The binder covered a surface of the Escherichia coli FKBP-type 16 kDa peptidyl-prolyl cis-trans isomerase formed mainly by strands and loops, where aromatic and aliphatic side chains lay among polar and charged ones. The binder was a nanobody, and its residues are numbered sequentially rather than by an antibody scheme. All structures and statements about binding here came from computation, not experiment.

Target sequence: SESVQSNSAVLVHFTLKLDDGTTAESTRNNGKPALFRLGDASLSEGLEQHLLGLKVGDKTTFSLEPDAAFGVPSPDLIQYFSRREFMDAGEPEIGAIMLFTAMDGSEMPGVIREINGDSITVDFNHPLAGQTVHFDIEVLEIDPALEA

Starting nanobody: QLQLQESGPGLVKPSETLSLTCTVSGGSVLNPLYYWGWIRQPPGKGLEWIGHIYYGGRTKYNPSLENRVTISVDTSKNQFSLKLSSVTAADTAVYYCARGLELFPGEHADDYDYRGQGTLVTVSS

In the starting model, L103 and F104 of the binder's CDR3 loop lay against a hydrophobic patch that included target L16, F36, L43, F70 and F135, while binder D110 and D111 paired with target R37. CDR1 reached target E25 and H126, and CDR2 covered target I97, P109 and P127. This sequence was the first working design, and each candidate was made from and compared with the working design of its time.

## Candidate 1: positions 54 and 105

Changing Y to F at position 54 and P to K at position 105 was predicted to impair binding. Neither ring at CDR2 position 54 held a steady target contact. In CDR3, the lysine formed a backbone hydrogen bond with target S42, but the adjacent binder F104 lost target L47 and F135.

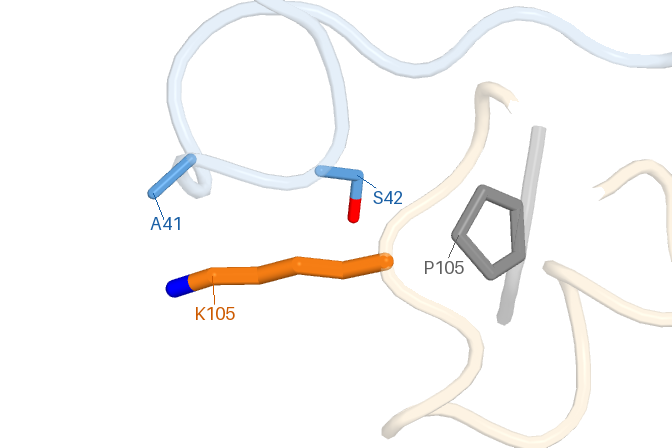
P to K at position 105, with the old side chain in gray, the new one in orange, and target A41 and S42 in blue. The close-ups each come from a single predicted structure, whose polar contacts are dashed; only those that persist from model to model count as bonds in the text.

## Candidate 2: position 105

On its own, P to K at position 105 also underperformed in silico. Proline had only grazed target S42, whereas lysine lay against A41 and S42 and bonded to the S42 backbone. Binder F104 again lost target L47 and F135, suggesting that the local gain came at the cost of hydrophobic packing in this version of the loop.

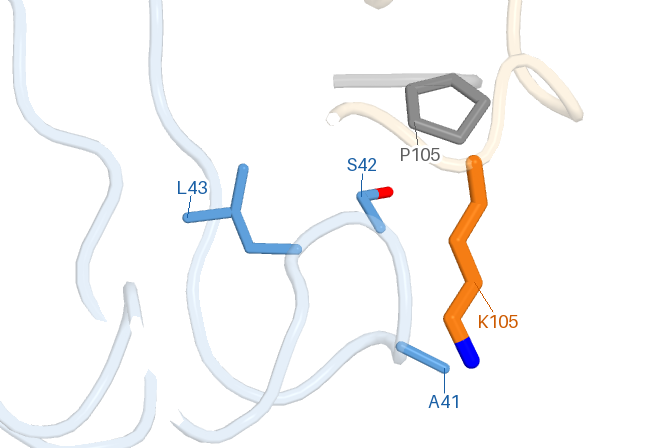
P to K at position 105, beside target A41, S42 and L43.

## Candidate 3: position 55

The change of Y to V at position 55 was expected to reduce affinity sharply. The CDR2 tyrosine had spanned target I97, P109, H126 and P127, and with valine the complex could not be modelled reliably. A short, branched side chain may have been unable to reach across this patch.

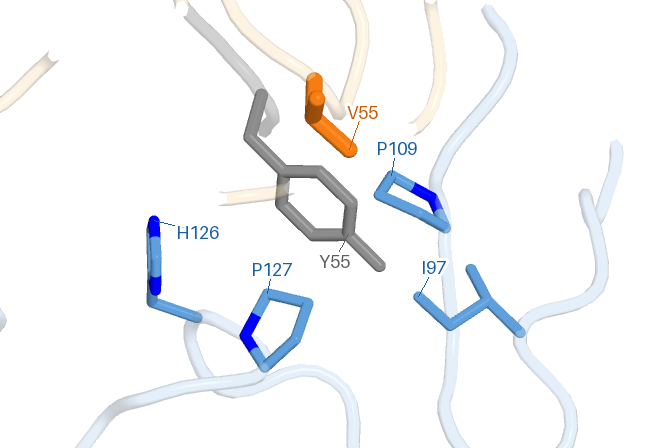
Y to V at position 55, with target I97, P109, H126 and P127.

## Candidate 4: positions 34 and 102

Together, Y to K at position 34 and E to T at position 102 were strongly disfavored by the calculation. The CDR1 tyrosine had hydrogen-bonded to target E25, and the CDR3 glutamate had brushed target F70 and H126. No dependable binding arrangement emerged, so the contacts could not show which change was responsible.

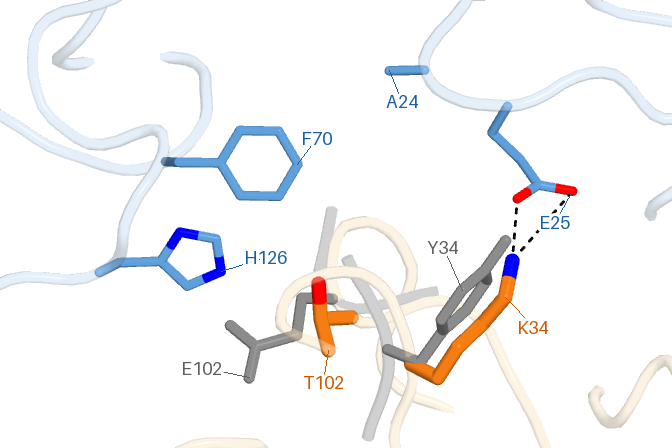
Y to K at position 34 and E to T at position 102, with target A24, E25, F70 and H126.

## Candidate 5: positions 101 and 108

With L to V at position 101 and H to Y at position 108, both in CDR3, the nanobody was expected to be a weaker binder. The shorter valine hardly reached target F14, on which leucine had rested. Tyrosine touched target D40 but lacked histidine's hydrogen bond to it and its contact with target R37. Either loss could have mattered.

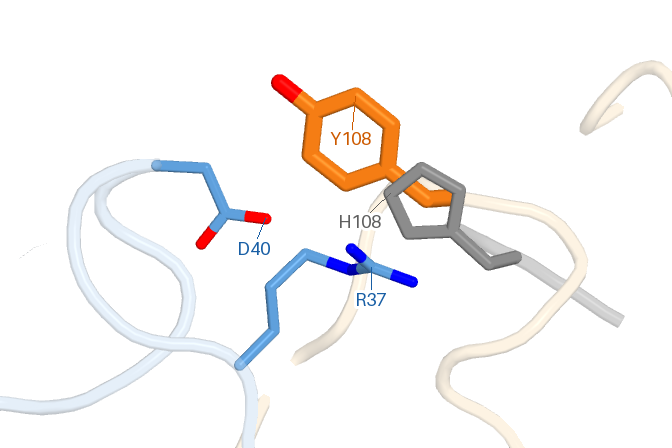
H to Y at position 108, near target R37 and D40.

## Candidate 6: positions 32 and 102

The combination of P to G at position 32 and E to A at position 102 underperformed in silico. In CDR1, glycine kept the backbone hydrogen bond to target H126 but had no side chain to lay against P127. Alanine, like glutamate before it, made only marginal contact with target F70. Lost packing or a looser CDR1 may have contributed, although the changes were not separated.

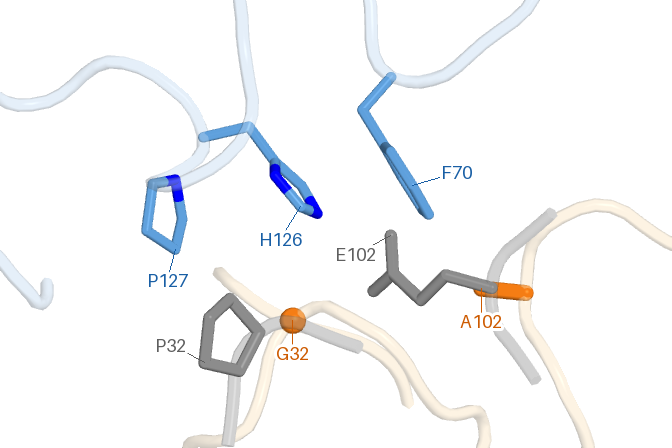
P to G at position 32 and E to A at position 102, with target F70, H126 and P127.

## Candidate 7: position 32

Changing P to A at position 32 left predicted binding essentially unchanged, and the starting sequence remained the working design. Alanine preserved both the backbone bond to target H126 and the packing against P127. A methyl group thus appeared sufficient in this setting.

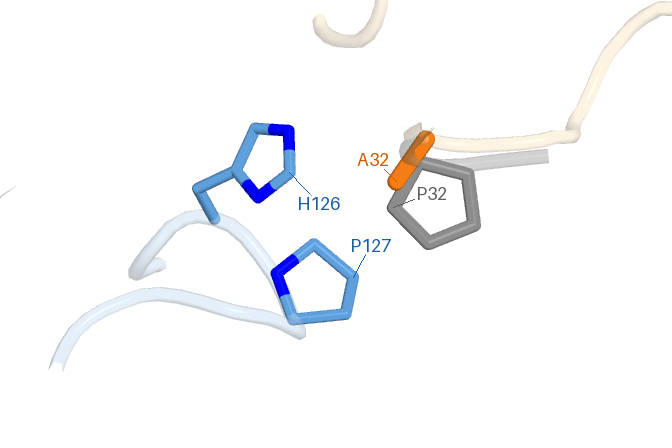
P to A at position 32, beside target H126 and P127.

## Candidate 8: positions 54 and 113

Pairing Y to F at position 54 with D to N at position 113 was predicted to improve binding, and both changes entered the working design. Position 54 still had no steady contact. The CDR3 aspartate had sat near the similarly charged target E25, whereas neutral asparagine lightly touched E25 and K32. Relief of repulsion was a plausible explanation, though that change was not tested alone.

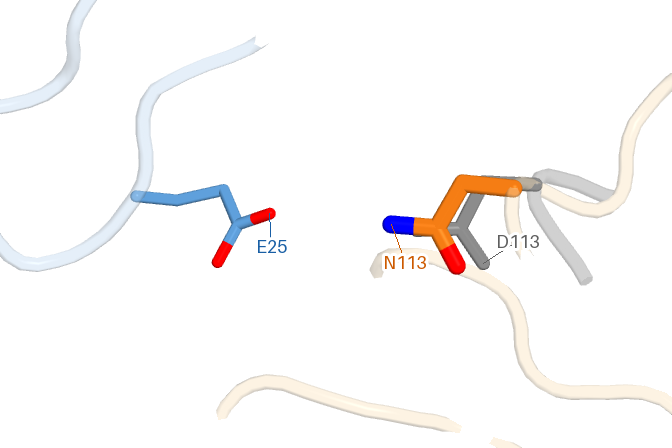
D to N at position 113, near target E25.

## Candidate 9: positions 102 and 105

The changes E to S at position 102 and P to K at position 105 were expected to enhance affinity greatly, and both were carried forward. Serine kept the hydrogen bond to target H126 that glutamate made in the working design. Lysine added packing against target A41 and S42 and bonded backbone to backbone with S42.

The binder also shifted on the target. Its P32 and L33 gained target L128 and L18, respectively, its P32 lost the bond to target H126, and its Y34 traded target E25 for the backbone of A24. Because the lysine had been disfavored earlier, its value probably depended on the serine or on the changes already adopted.

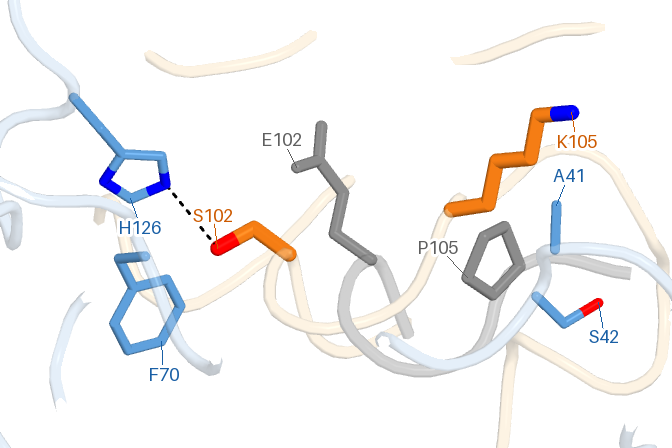
P to K at position 105 and E to S at position 102, with target A41, S42, F70 and H126.

## Candidate 10: positions 57 and 113

Introducing G to L at position 57 and N to I at position 113 made no clear difference to computed binding, and neither was kept. The CDR2 leucine reached target E107, M108 and P109, where glycine had only skimmed L99. Isoleucine replaced asparagine's hydrogen bond to target E25 with packing against E25, T27 and A34. Losses elsewhere, including binder F54 against target P127, may have offset these gains.

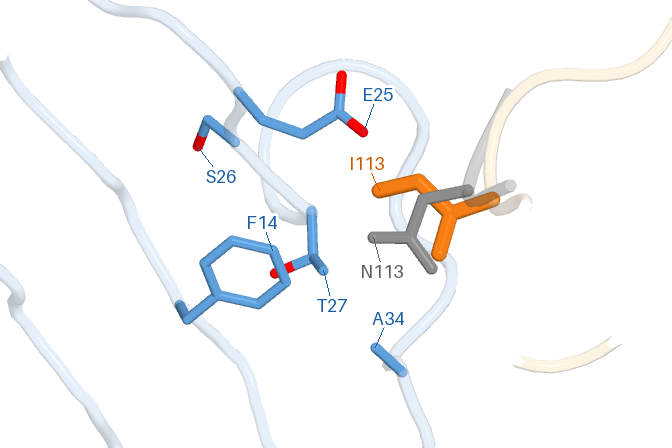
N to I at position 113, with target F14, E25, S26, T27 and A34.

## Candidate 11: position 54

The change of F to V at position 54 was disfavored by the calculation. In the working design, phenylalanine now rested on target H126 and P127, while valine held no steady contact. The neighboring binder Y55 also lost target I97 and V111, suggesting that the ring helped to seat CDR2.

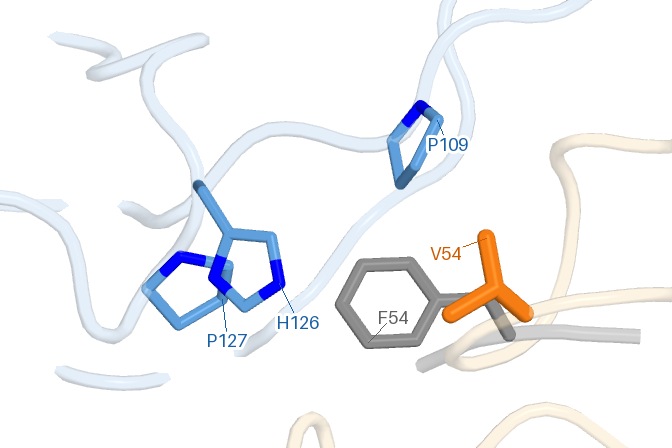
F to V at position 54, with target P109, H126 and P127.

## Candidate 12: positions 54 and 107

Combining F to Y at position 54 with E to T at position 107 was expected to reduce affinity. CDR3 position 107 had no steady contact with either side chain. Tyrosine hydrogen-bonded to target H126 but left P127, and binder S102 lost its own bond to H126. The added hydroxyl may have competed with the serine for this histidine.

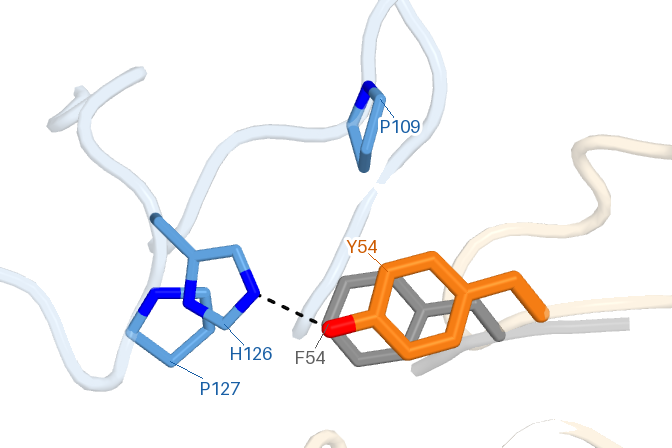
F to Y at position 54, near target P109, H126 and P127.

## Candidate 13: positions 32 and 54

A candidate carrying P to A at position 32 and F to Y at position 54 underperformed in silico. Alanine retained target P127 but not L128. Tyrosine again bonded to target H126 while binder S102 lost that bond, and the ring's packing disappeared. This repetition pointed to the tyrosine, although alanine might also have been less well tolerated after the binder shifted.

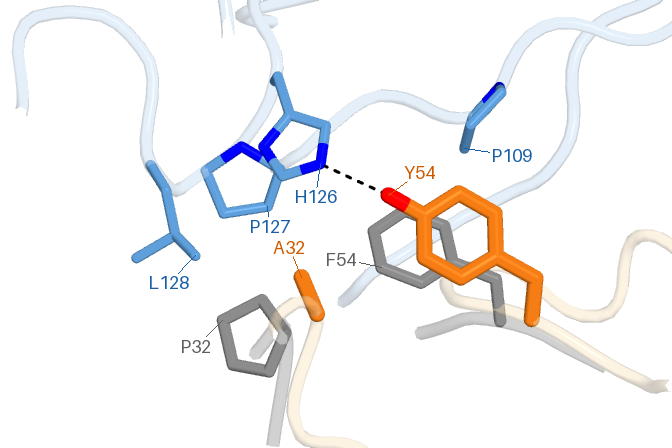
P to A at position 32 and F to Y at position 54, with target P109, H126, P127 and L128.

## Candidate 14: position 105

Changing K to Y at position 105 was predicted to impair binding. Tyrosine reproduced lysine's contacts with target A41 and S42, so the local contacts did not explain the result. The cost may have been indirect, as binder S102 lost its bond to target H126, and binder F54 and R58 parted from target P127 and P109.

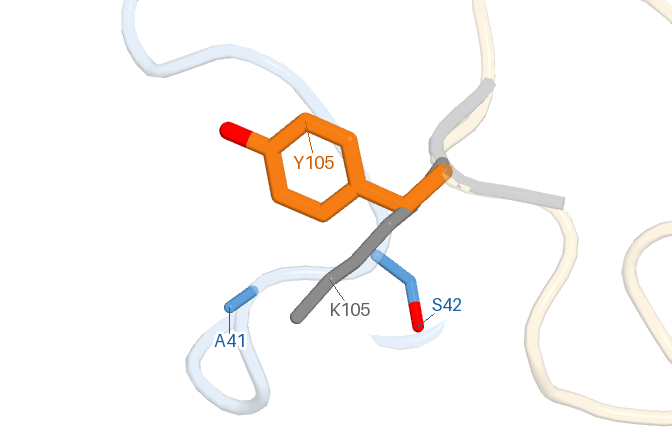
K to Y at position 105, beside target A41 and S42.

## Candidate 15: position 55

With Y to L at position 55, the candidate outperformed the working design in silico and replaced it. Leucine kept target I97, P109 and P127 and gave up V111, so added contacts did not account for the gain. Longer than valine and less bulky than tyrosine, it may have fitted this nonpolar patch more comfortably.

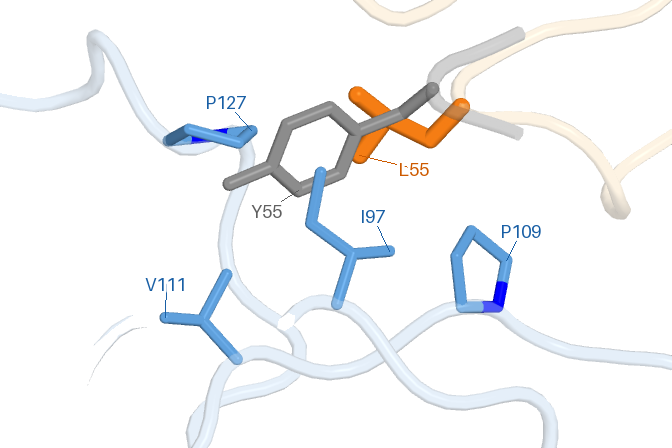
Y to L at position 55, with target I97, P109, V111 and P127.

## Candidate 16: position 57

The change of G to Y at position 57 gave what was expected to be a weaker binder. Tyrosine pressed against target L99 and P109, which glycine had scarcely reached. However, binder F54, L55 and R58 lost target P127, I97 and P109, respectively. As with leucine at this position, a larger side chain seemed to gain contacts at its neighbors' expense.

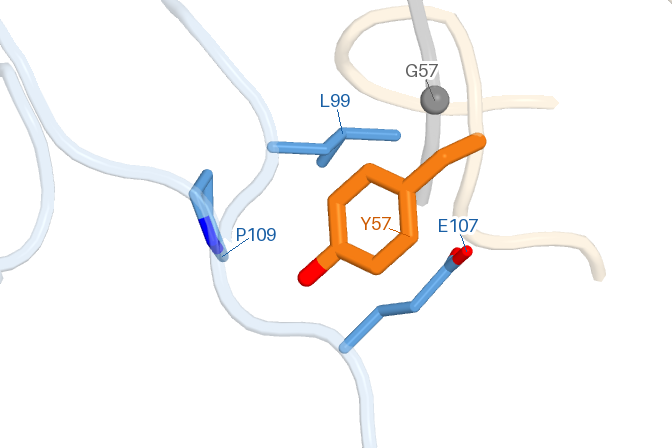
G to Y at position 57, near target L99, E107 and P109.

## Candidate 17: positions 54 and 55

Reverting F to Y at position 54 and L to Y at position 55 was disfavored by the calculation. Position 55 kept the same target partners. At position 54, packing on target H126 and P127 gave way to a hydrogen bond with H126, and binder S102 once more lost its bond there. Both reversions may have contributed.

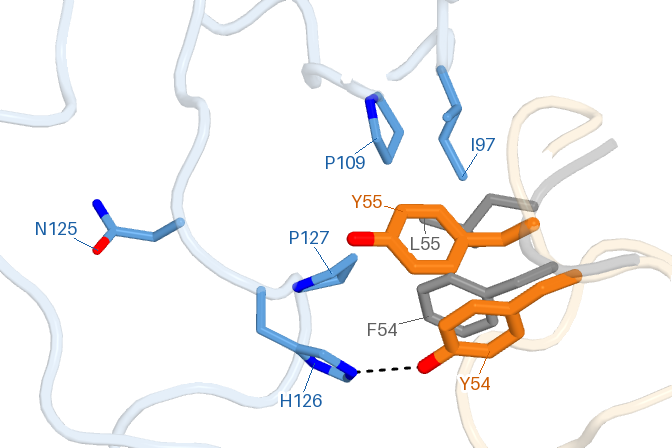
L to Y at position 55 and F to Y at position 54, with target I97, P109, N125, H126 and P127.

## Candidate 18: positions 54 and 105

Together, F to L at position 54 and K to Y at position 105 were predicted to impair binding severely. Leucine lost target P127 and only grazed H126, while tyrosine kept target A41 and S42. Binder L55 also left target I97, and binder L101 and L103 left target L16. The decline exceeded that seen earlier with the tyrosine alone, suggesting an added cost from removing the ring at position 54.

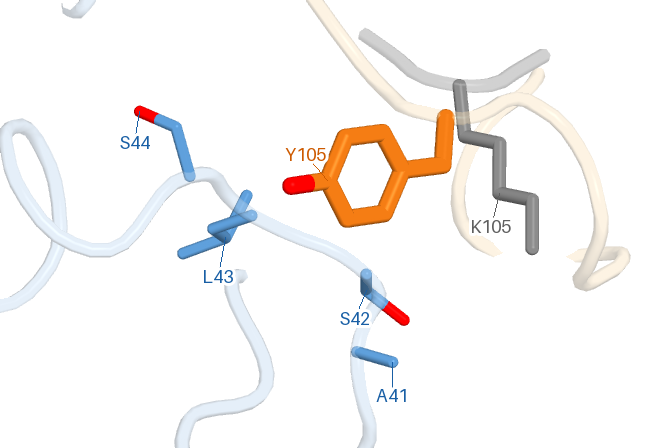
K to Y at position 105, with target A41, S42, L43 and S44.

## The resulting design

Candidate 15 was the best design overall. Its interface was modelled with confidence, and it was expected to be a much stronger binder than the starting nanobody. It carried Y to F at position 54, Y to L at position 55, E to S at position 102, P to K at position 105 and D to N at position 113.

Final sequence: QLQLQESGPGLVKPSETLSLTCTVSGGSVLNPLYYWGWIRQPPGKGLEWIGHIFLGGRTKYNPSLENRVTISVDTSKNQFSLKLSSVTAADTAVYYCARGLSLFKGEHADDYNYRGQGTLVTVSS

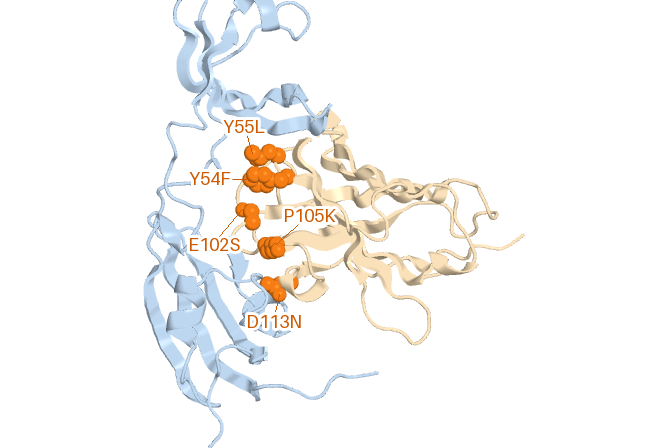
The whole final complex, with the target in pale blue, the binder in pale orange and the side chains that differ from the start as orange spheres.

The predictions favored a binder with a hydrophobic CDR3 segment, in which L101, L103 and F104 covered the patch around target F14, L16, F36, L43 and F70. In CDR2, they favored phenylalanine at position 54 against target H126 and P127, and leucine at position 55 against target I97 and P109. Binder P32 and L33 extended the nonpolar contact to target L128.

Among the polar contacts, binder S102 bonded to target H126 and binder K105 to the backbone of target S42. These changes were favored as a pair, whereas lysine alone in the starting design was not. A neutral residue at position 113 appeared to suit the vicinity of target E25, and binder R99 and D110 supplied opposite charges for target E25 and R37.

The calculations argued against valine at position 54 or 55, tyrosine at position 57 or 105 and, from combined changes only, tyrosine or leucine at position 54. More generally, they favored preserving the packing of a whole loop over adding contacts at a single residue.